Mutating an antibody Fv against a nuclear transport factor 2 family protein

The target, a nuclear transport factor 2 family protein from Bacteroidota: MENFGTSAALITAVLMNYFSGIYNGDVPLLKSVFHSQAIVGFDINGETHFKTVNQYLEGVKNRKSPHELGEEFKMKILSLEIINNTAVAKVQVPIFDYDYYDLLSLIFVDGKWVISNKLATKVN

The starting Fv: VH: QVQLQESGPGLVKPSQTLSLTCSFSGFPDRAGGQGVGWIRQPSGKGLEWLAHIYRKGRKFYNPSLKSRLTISKDTSKNQVSLKITSVTAADTAVYFCAHLDILGYSFDYWGQGTLVTVSS VL: DIQMTQSTSSLSASVGDRVTITCRASQSISKWLNWYQQKPGKAVKLLIYYADKLQSGVPSRFSGSGSGTDYTLTISSLQQEDFATYFCQQAKSLPLTFGQGTKLEIK

This is the structural model for those sequences.
């Protein structure tokens, strides 16, 4: 029996690990929440960049983390929708003196929820 | 094309306040945060970071001078200002402003510098 | 505070030489090390960031290396325009600090 409350709790835990991974620049933790084939997209003024998980993680490794910059942890989940073994989440990730919004897709595979796609944009 | 230019008084008397202005244009559009910093160089000596300010106004000061420094920005004029109170001859230096890439704490574009002499 | 030491204040070299400039931190800075070039009358120029990343527009004869406390800037074949003063800067933590500089002079 599929239970929304159980799936929502599991996905929330994945999203908290995602936030902690970004906040601390924790590459192993971030790798653990992504599907190996996940794509990370970012759009700046019409210029689109797509990265594999490994390319995204290399960028995280080569930058100062929000924790190292002394930023306050202000990340939060704005919405979550679950349909069977798929989900979409909108999250807010205020880092690097910008207000980032991430649109995340998730899938239940091999007994766990993983991020299958990330699209990010910055605001203010 | 990124440009920064310092503007200052040239000569300041001891105990007075030194005021500097950085006018800038052409900052890159990037995913990570950025700011403007002030660095000085006394004649024949090394570089000393003084302060920097982020795009949204968060300020950082060298603790060795913190009580004498004030950094501020005027977004409408694309300007960042630095004030140093109670100056002495030790504050004689070339003063630079520079663009800061927050993700690496690197100063990737610099102004030409402006000489300030503290003398009676 | 993290102190940065460039043990050599001045170097003499000829065009075509391979030159290395060293920089030591008082504690590990985990590759958070930048290199700058300063010439009289010119804006200071960022050459290398994160120990070994070449800044856009900088000639490929410049390279950086190092880890922990010990870092080097290398110019593989010195050109006339490379005679300048070179500074390292740690980016690990505030306050940001610079080495005292190494002046590269023509022999």
């Amino acid at each position: 029996m599929e239970n929304f409350g159980t799936s929502a709790a599991l996905i929330t835990a994945v999203l908290m690990n995602y936030f902690s991974g970004i906040y601390n620049g924790d590459v192993p933790l971030l790798k653990s929440v992504f599907h190996s084939q996940a794509i990370v997209g970012f759009d700046i003024n019409g210029e689109t960049h797509f990265k594999t998980v490994n390319q995204y993680l290399e960028g995280v490794k080569n930058r100062k983390s929000p924790h190292e910059l002394g930023e306050e942890f202000k990340m939060k989940i704005l919405s979550l929708e679950i349909i069977n073994n798929t989900a979409v989440a909108k999250v807010q990730v205020p880092i690097f003196d910008y207000d980032y919004y991430d649109l995340l897709s998730l899938i239940f595979v091999d007994g766990k929820w993983v991020i299958s796609n990330k699209l990010a944009t910055k605001v203010n | 094309q990124v440009q920064l230019q310092e503007s200052g008084p040239g000569l300041v008397k001891p105990s007075q306040t030194l005021s500097l202005t950085c006018s800038f244009s052409g900052f890159p559009d990037r995913a990570g945060g950025q700011g403007v910093g002030w660095i000085r160089q006394p004649s024949g000596k090394g570089l000393e970071w003084l302060a920097h300010i982020y795009r949204k106004g968060r300020k950082f000061y060298n603790p060795s001078l913190k009580s004498r420094l004030t950094i501020s920005k005027d977004t409408s004029k694309n300007q960042v200002s630095l004030k140093i109170t109670s100056v002495t001859a030790a504050d004689t230096a070339v003063y630079f402003c520079a663009h800061l890439d927050i993700l690496g704490y690197s100063f990737d574009y610099w102004g030409q510098g402006t000489l300030v002499t503290v003398s009676s | 505070d993290i102190q940065m030491t460039q043990s050599t204040s001045s170097l003499s070299a000829s065009v075509g030489d391979r030159v290395t400039i060293t920089c030591r931190a008082s504690q590990s800075i985990s590759k958070w090390l930048n290199w700058y070039q300063q010439k009289p009358g010119k804006a200071v120029k960022l050459l290398i960031y994160y120990a070994d990343k070449l800044q856009s527009g900088v000639p490929s004869r410049f390279s950086g290396s190092g880890s922990g406390t010990d870092y080097t800037l290398t110019i593989s074949s010195l050109q006339q325009e490379d005679f300048a003063t070179y500074f390292c800067q740690q980016a690990k933590s505030l306050p940001l600090t610079f080495g005292q500089g190494t002046k590269l002079e023509i022999k």

The site includes target residues Lys61 to Lys64, Glu68 to Glu71 and Phe96 to Tyr100, along with Ile44, Asn45, Lys122 and Asn124. Antibody residues are marked heavy or light and numbered sequentially along each chain; unmarked residues belong to the target. All structures and mutation effects are inferred from computer predictions, not measured. Each step mutates the parent, the best design so far.

1. What does heavy G32V + light Y50Q do? Predicted affinity decreases sharply. Heavy Gly32 in CDR-H1 grazes Phe96, Tyr98 and Tyr100, whereas valine rests against Phe96. In CDR-L2, glutamine trades the tyrosine's packing against Asn62 for a hydrogen bond to its backbone. Losing either glycine's flexibility or the aromatic ring could be responsible, and neither mutation is kept.

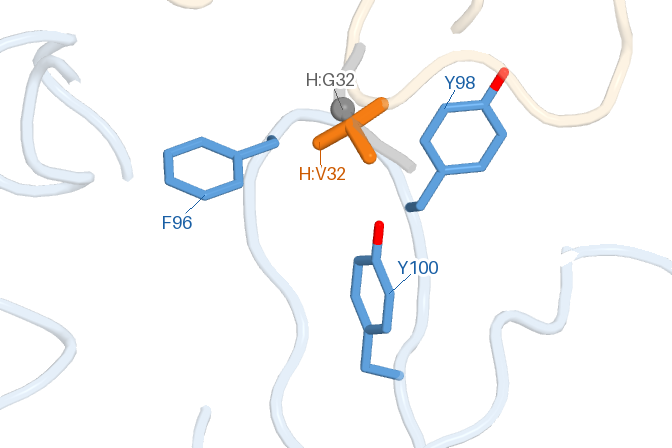
Heavy G32V beside Phe96, Tyr98 and Tyr100, with the old side chain gray, the new one orange and target residues blue. Dashes in these pictures mark polar contacts in a single prediction; the text goes by what most predictions agree on, which may be fewer bonds.

2. How does heavy L103I fare in CDR-H3? It brings a large decrease in predicted affinity and is discarded. Both side chains lie against Phe96 while the backbone bonds to that of Lys64, and isoleucine adds contact with Arg63. These contacts do not explain the loss; branching next to the backbone may strain the loop.

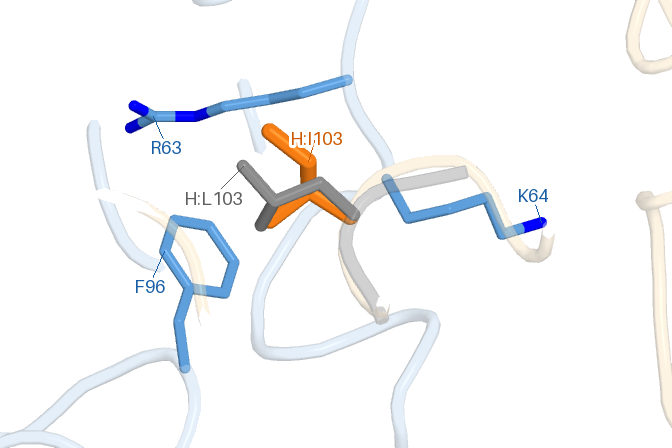
Heavy L103I with Arg63, Lys64 and Phe96.

3. What follows from light A91W in CDR-L3? Predicted affinity falls steeply, so the parent stays. The alanine's backbone hydrogen-bonds to Lys64, but the tryptophan cannot be placed reliably. There may be too little room for its rings.

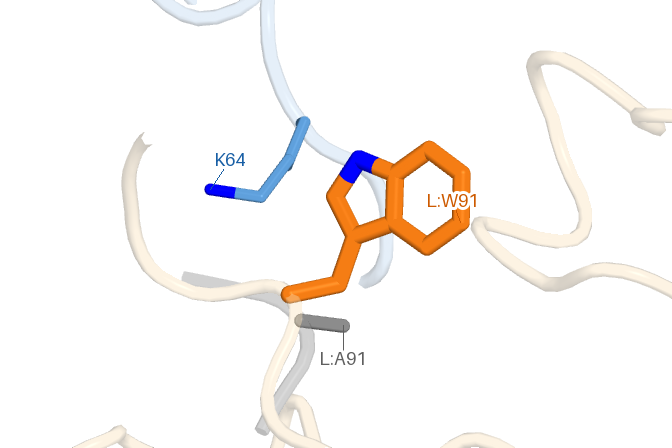
Light A91W near Lys64.

4. What happens with heavy R55W in CDR-H2? The mutation greatly decreases predicted affinity and is dropped. Arginine lies against Tyr98 and hydrogen-bonds to Asp97 through both backbone and side chain. Tryptophan only brushes Asp97, suggesting that a rigid ring cannot replace this flexible hydrogen-bond donor.

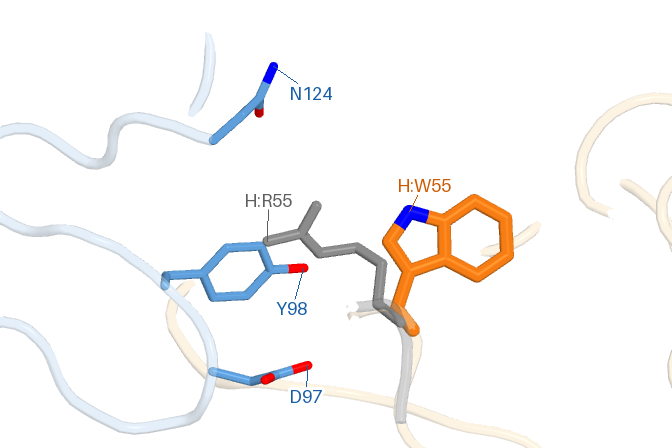
Heavy R55W with Asp97, Tyr98 and Asn124.

5. And heavy K56N, next door? Again predicted affinity decreases markedly, and the parent stands. Lysine rests on Asp97, bonds to it through its own backbone, and reaches the backbone of Asn124. Asparagine, whose placement is uncertain, may be too short for that span.

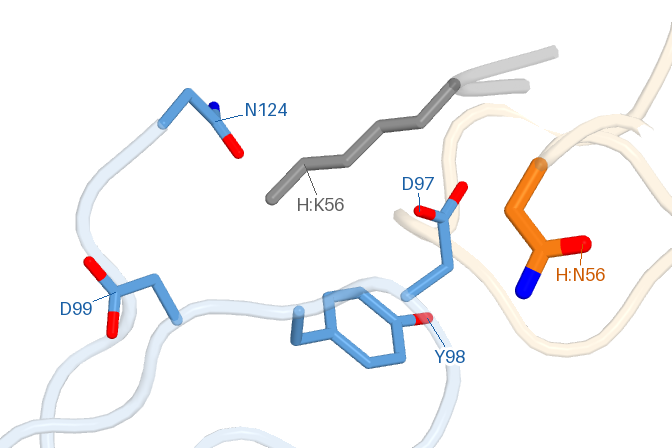
Heavy K56N among Asp97, Tyr98, Asp99 and Asn124.

6. What is the effect of heavy L103M? Predicted affinity is essentially unchanged, and leucine stays. Methionine preserves the Phe96 contact and the Lys64 backbone bond while adding Arg63, just as isoleucine does. Their different outcomes suggest that shape near the backbone matters, since neither leucine nor methionine branches there.

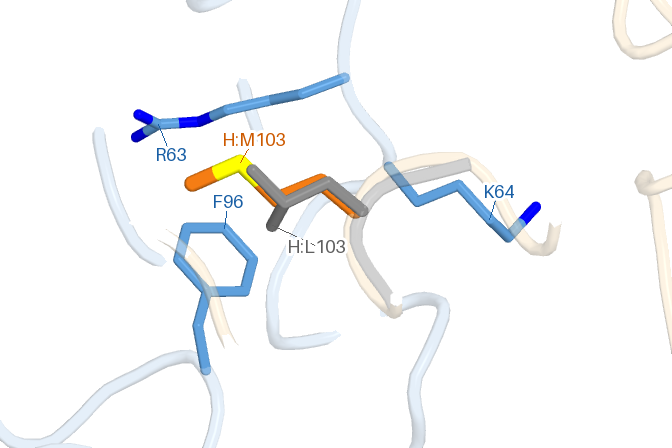
Heavy L103M with Arg63, Lys64 and Phe96.

7. How does heavy A31D + G104Y compare with the parent? A large decrease in predicted affinity rules the pair out. In the parent, the backbone of heavy Ala31 bonds to Tyr100, and heavy Gly104 skims Lys64. Neither replacement has a dependable modelled position, so contacts cannot apportion the loss.

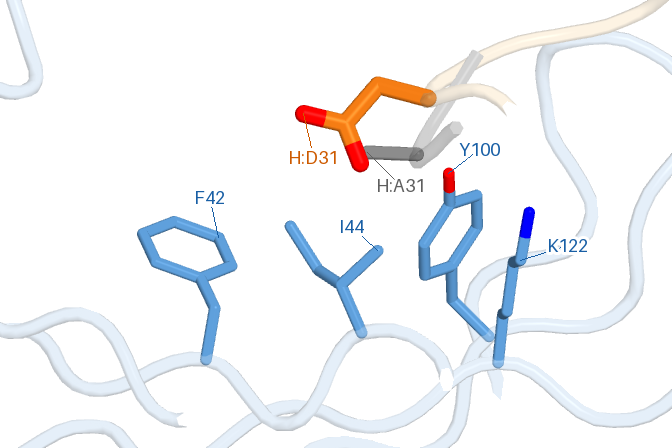
Heavy A31D near Phe42, Ile44, Tyr100 and Lys122.

8. What comes of heavy I102L + Y105A in CDR-H3? Predicted affinity drops far below that of the parent, which is retained. Both original residues lean on Leu69, and the tyrosine also meets Lys64; the new contacts are unresolved. Reduced nonpolar cover for Leu69 is a plausible cause, though neither mutation is isolated.

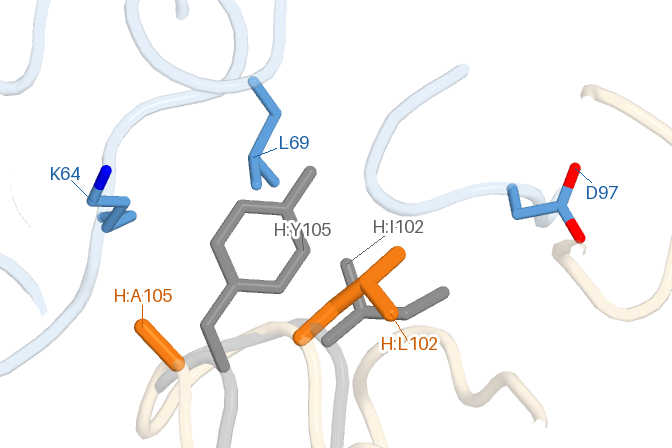
Heavy I102L + Y105A with Lys64, Leu69 and Asp97.

9. Where does light K92W lead? To a steep decrease in predicted affinity, so lysine remains. Its backbone hydrogen-bonds to Lys64, while tryptophan finds no well-defined position. As in step 3, bulk may disturb the way CDR-L3 presents its backbone.

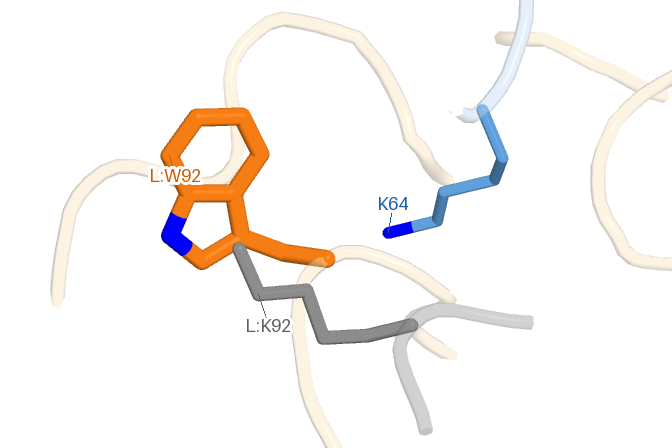
Light K92W near Lys64.

10. What does heavy Y54W do in CDR-H2? Predicted affinity increases greatly, and this design becomes the parent. Tyrosine packs against Asp97 alone, whereas tryptophan spans Leu69, Glu71 and Asp97. Heavy Arg55 also gains a hydrogen bond to the Asn124 backbone. The broader ring probably helps by bridging two stretches of the target.

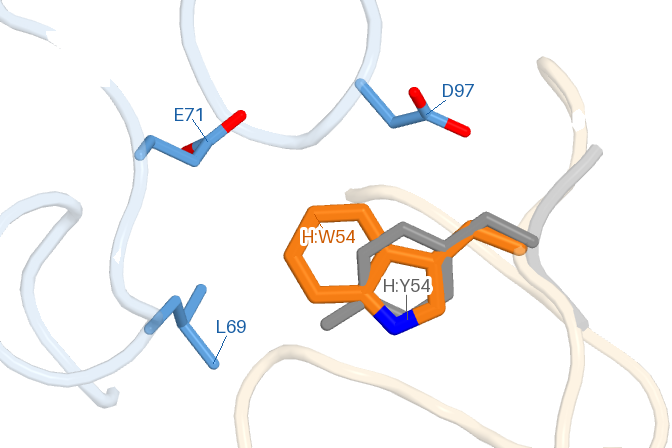
Heavy Y54W with Leu69, Glu71 and Asp97.

11. How does heavy Y105S fare? It decreases predicted affinity and is not kept. Tyrosine lies against Lys64 and Leu69, which serine scarcely reaches, and heavy Ile102 loses its packing against Phe96. The ring seems both to cover nonpolar surface and to support its own loop.

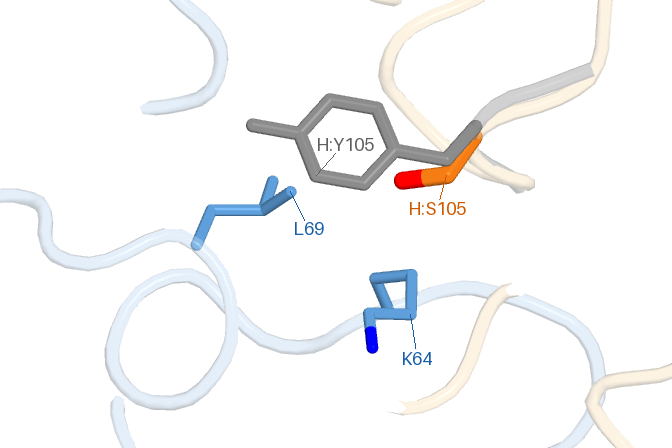
Heavy Y105S beside Lys64 and Leu69.

12. What results from heavy Q34E + W54Y? Predicted affinity decreases sharply, leaving the parent in place. Restoring tyrosine gives up Leu69 and Glu71, although heavy Arg55 gains a hydrogen bond to Tyr98. In CDR-H1, glutamine grazes Asp97 and Tyr98, and glutamate only Tyr98. Step 10 suggests the reversion could suffice for the loss, but negative charge near Asp97 may contribute.

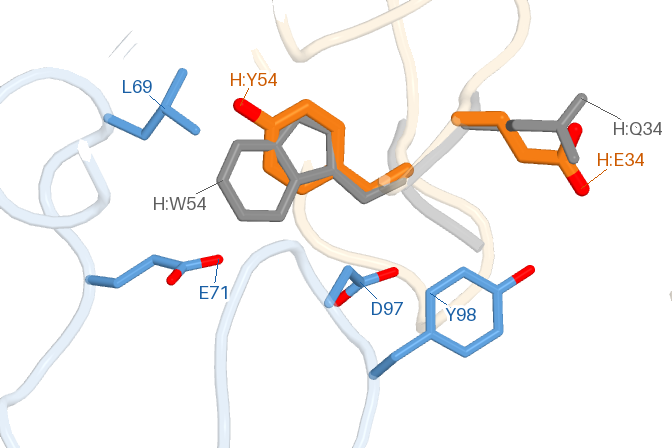
Heavy Q34E + W54Y with Leu69, Glu71, Asp97 and Tyr98.

13. What about heavy S106Y + light L96I? Predicted affinity increases, and both mutations carry forward. These CDR-H3 and CDR-L3 positions make no consistent target contact before or after, so contacts offer no explanation. An indirect effect on loop shape is possible.

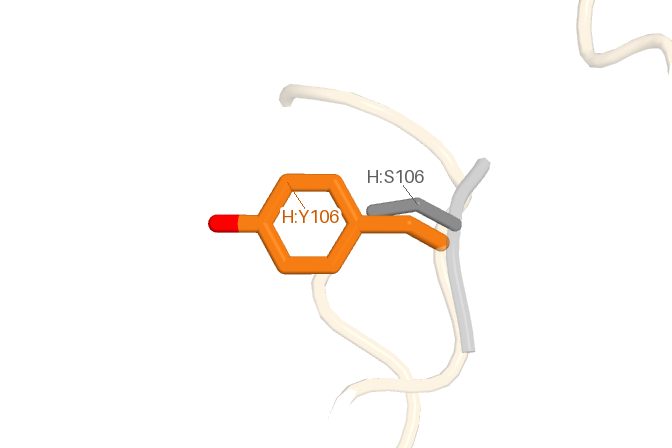
Heavy S106Y, with no target residue close enough to be drawn.

14. What happens with heavy G104Y + light Y50R + Q55Y + P95S? An increase in predicted affinity makes this the parent. Heavy Tyr104 packs against Asn62 and Arg63, where the parent's glycine has no lasting contact. Light Arg50 gives up tyrosine's packing against Asn62, merely brushing it and Lys61, while light positions 55 and 95 still make no steady contact. Elsewhere, light Lys53 now meets Asn62 and light Leu94 meets Leu69. The added packing may explain the gain, but no single mutation can be credited. Heavy G104Y's presence here casts suspicion on heavy A31D in step 7, though the backgrounds differ.

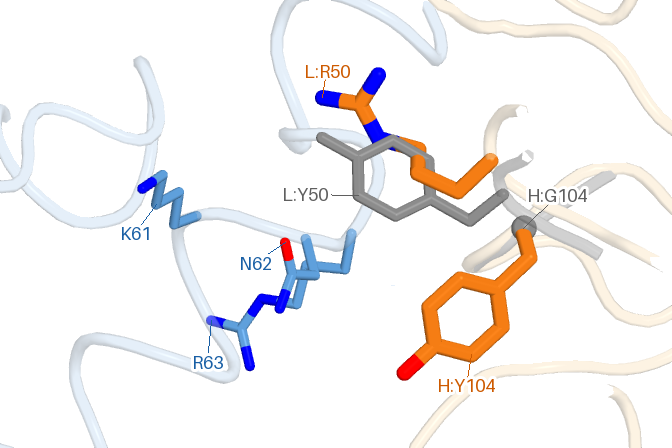
Heavy G104Y + light Y50R with Lys61, Asn62 and Arg63.

15. What is the effect of heavy A31G + I102P? Predicted affinity decreases, and the pair is set aside. Glycine keeps alanine's backbone bond to Tyr100, but proline only skims Lys64 and Leu69, where isoleucine presses against Leu69 and Phe96. Heavy Trp54 loses Leu69 and Glu71, and heavy Arg30 its backbone bond to Lys122, although heavy Asp29 gains a hydrogen bond to Asn45. Both mutations alter backbone flexibility, so either could shift the loops.

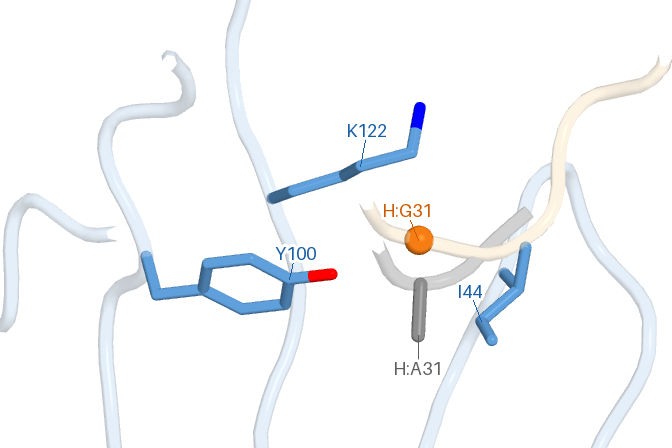
Heavy A31G near Ile44, Tyr100 and Lys122.

The best design comes from step 14 and has far higher predicted affinity than the start. It carries heavy Y54W + G104Y + S106Y and light Y50R + Q55Y + P95S + L96I.

Its sequence: VH: QVQLQESGPGLVKPSQTLSLTCSFSGFPDRAGGQGVGWIRQPSGKGLEWLAHIWRKGRKFYNPSLKSRLTISKDTSKNQVSLKITSVTAADTAVYFCAHLDILYYYFDYWGQGTLVTVSS VL: DIQMTQSTSSLSASVGDRVTITCRASQSISKWLNWYQQKPGKAVKLLIYRADKLYSGVPSRFSGSGSGTDYTLTISSLQQEDFATYFCQQAKSLSITFGQGTKLEIK

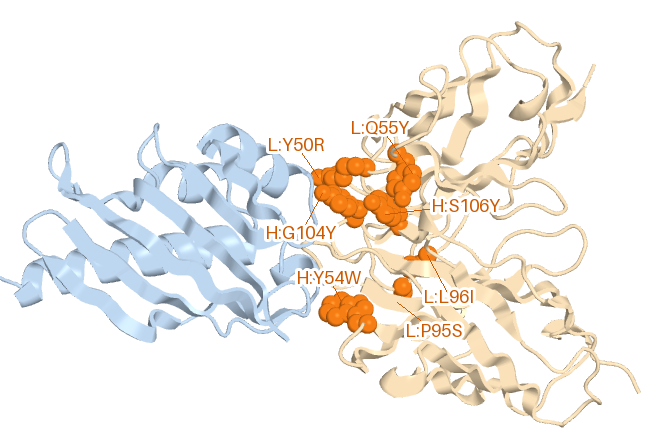
The final complex, with the target pale blue, the binder pale orange and side chains that differ from the start as orange spheres.

Against this target, the predictions favor broad packing around Leu69 and Phe96, combined with hydrogen bonds to Lys64 and Asp97. The clearest preference is for tryptophan at heavy 54, bridging Leu69, Glu71 and Asp97, followed in the chain by long, positive side chains at heavy 55 and 56 near Asp97 and Asp99. In heavy CDR-H3 they favor isoleucine at 102, leucine or methionine at 103 and tyrosine at 105; the tyrosines at 104 and 106 and the light mutations are supported only in combination. They disfavor tryptophan at heavy 55 or at light 91 and 92, isoleucine at heavy 103, and shorter side chains at heavy 56 and 105. Heavy positions 30 to 33 engage the target mainly through their backbone and appear best left alone, although that evidence comes only from paired mutations.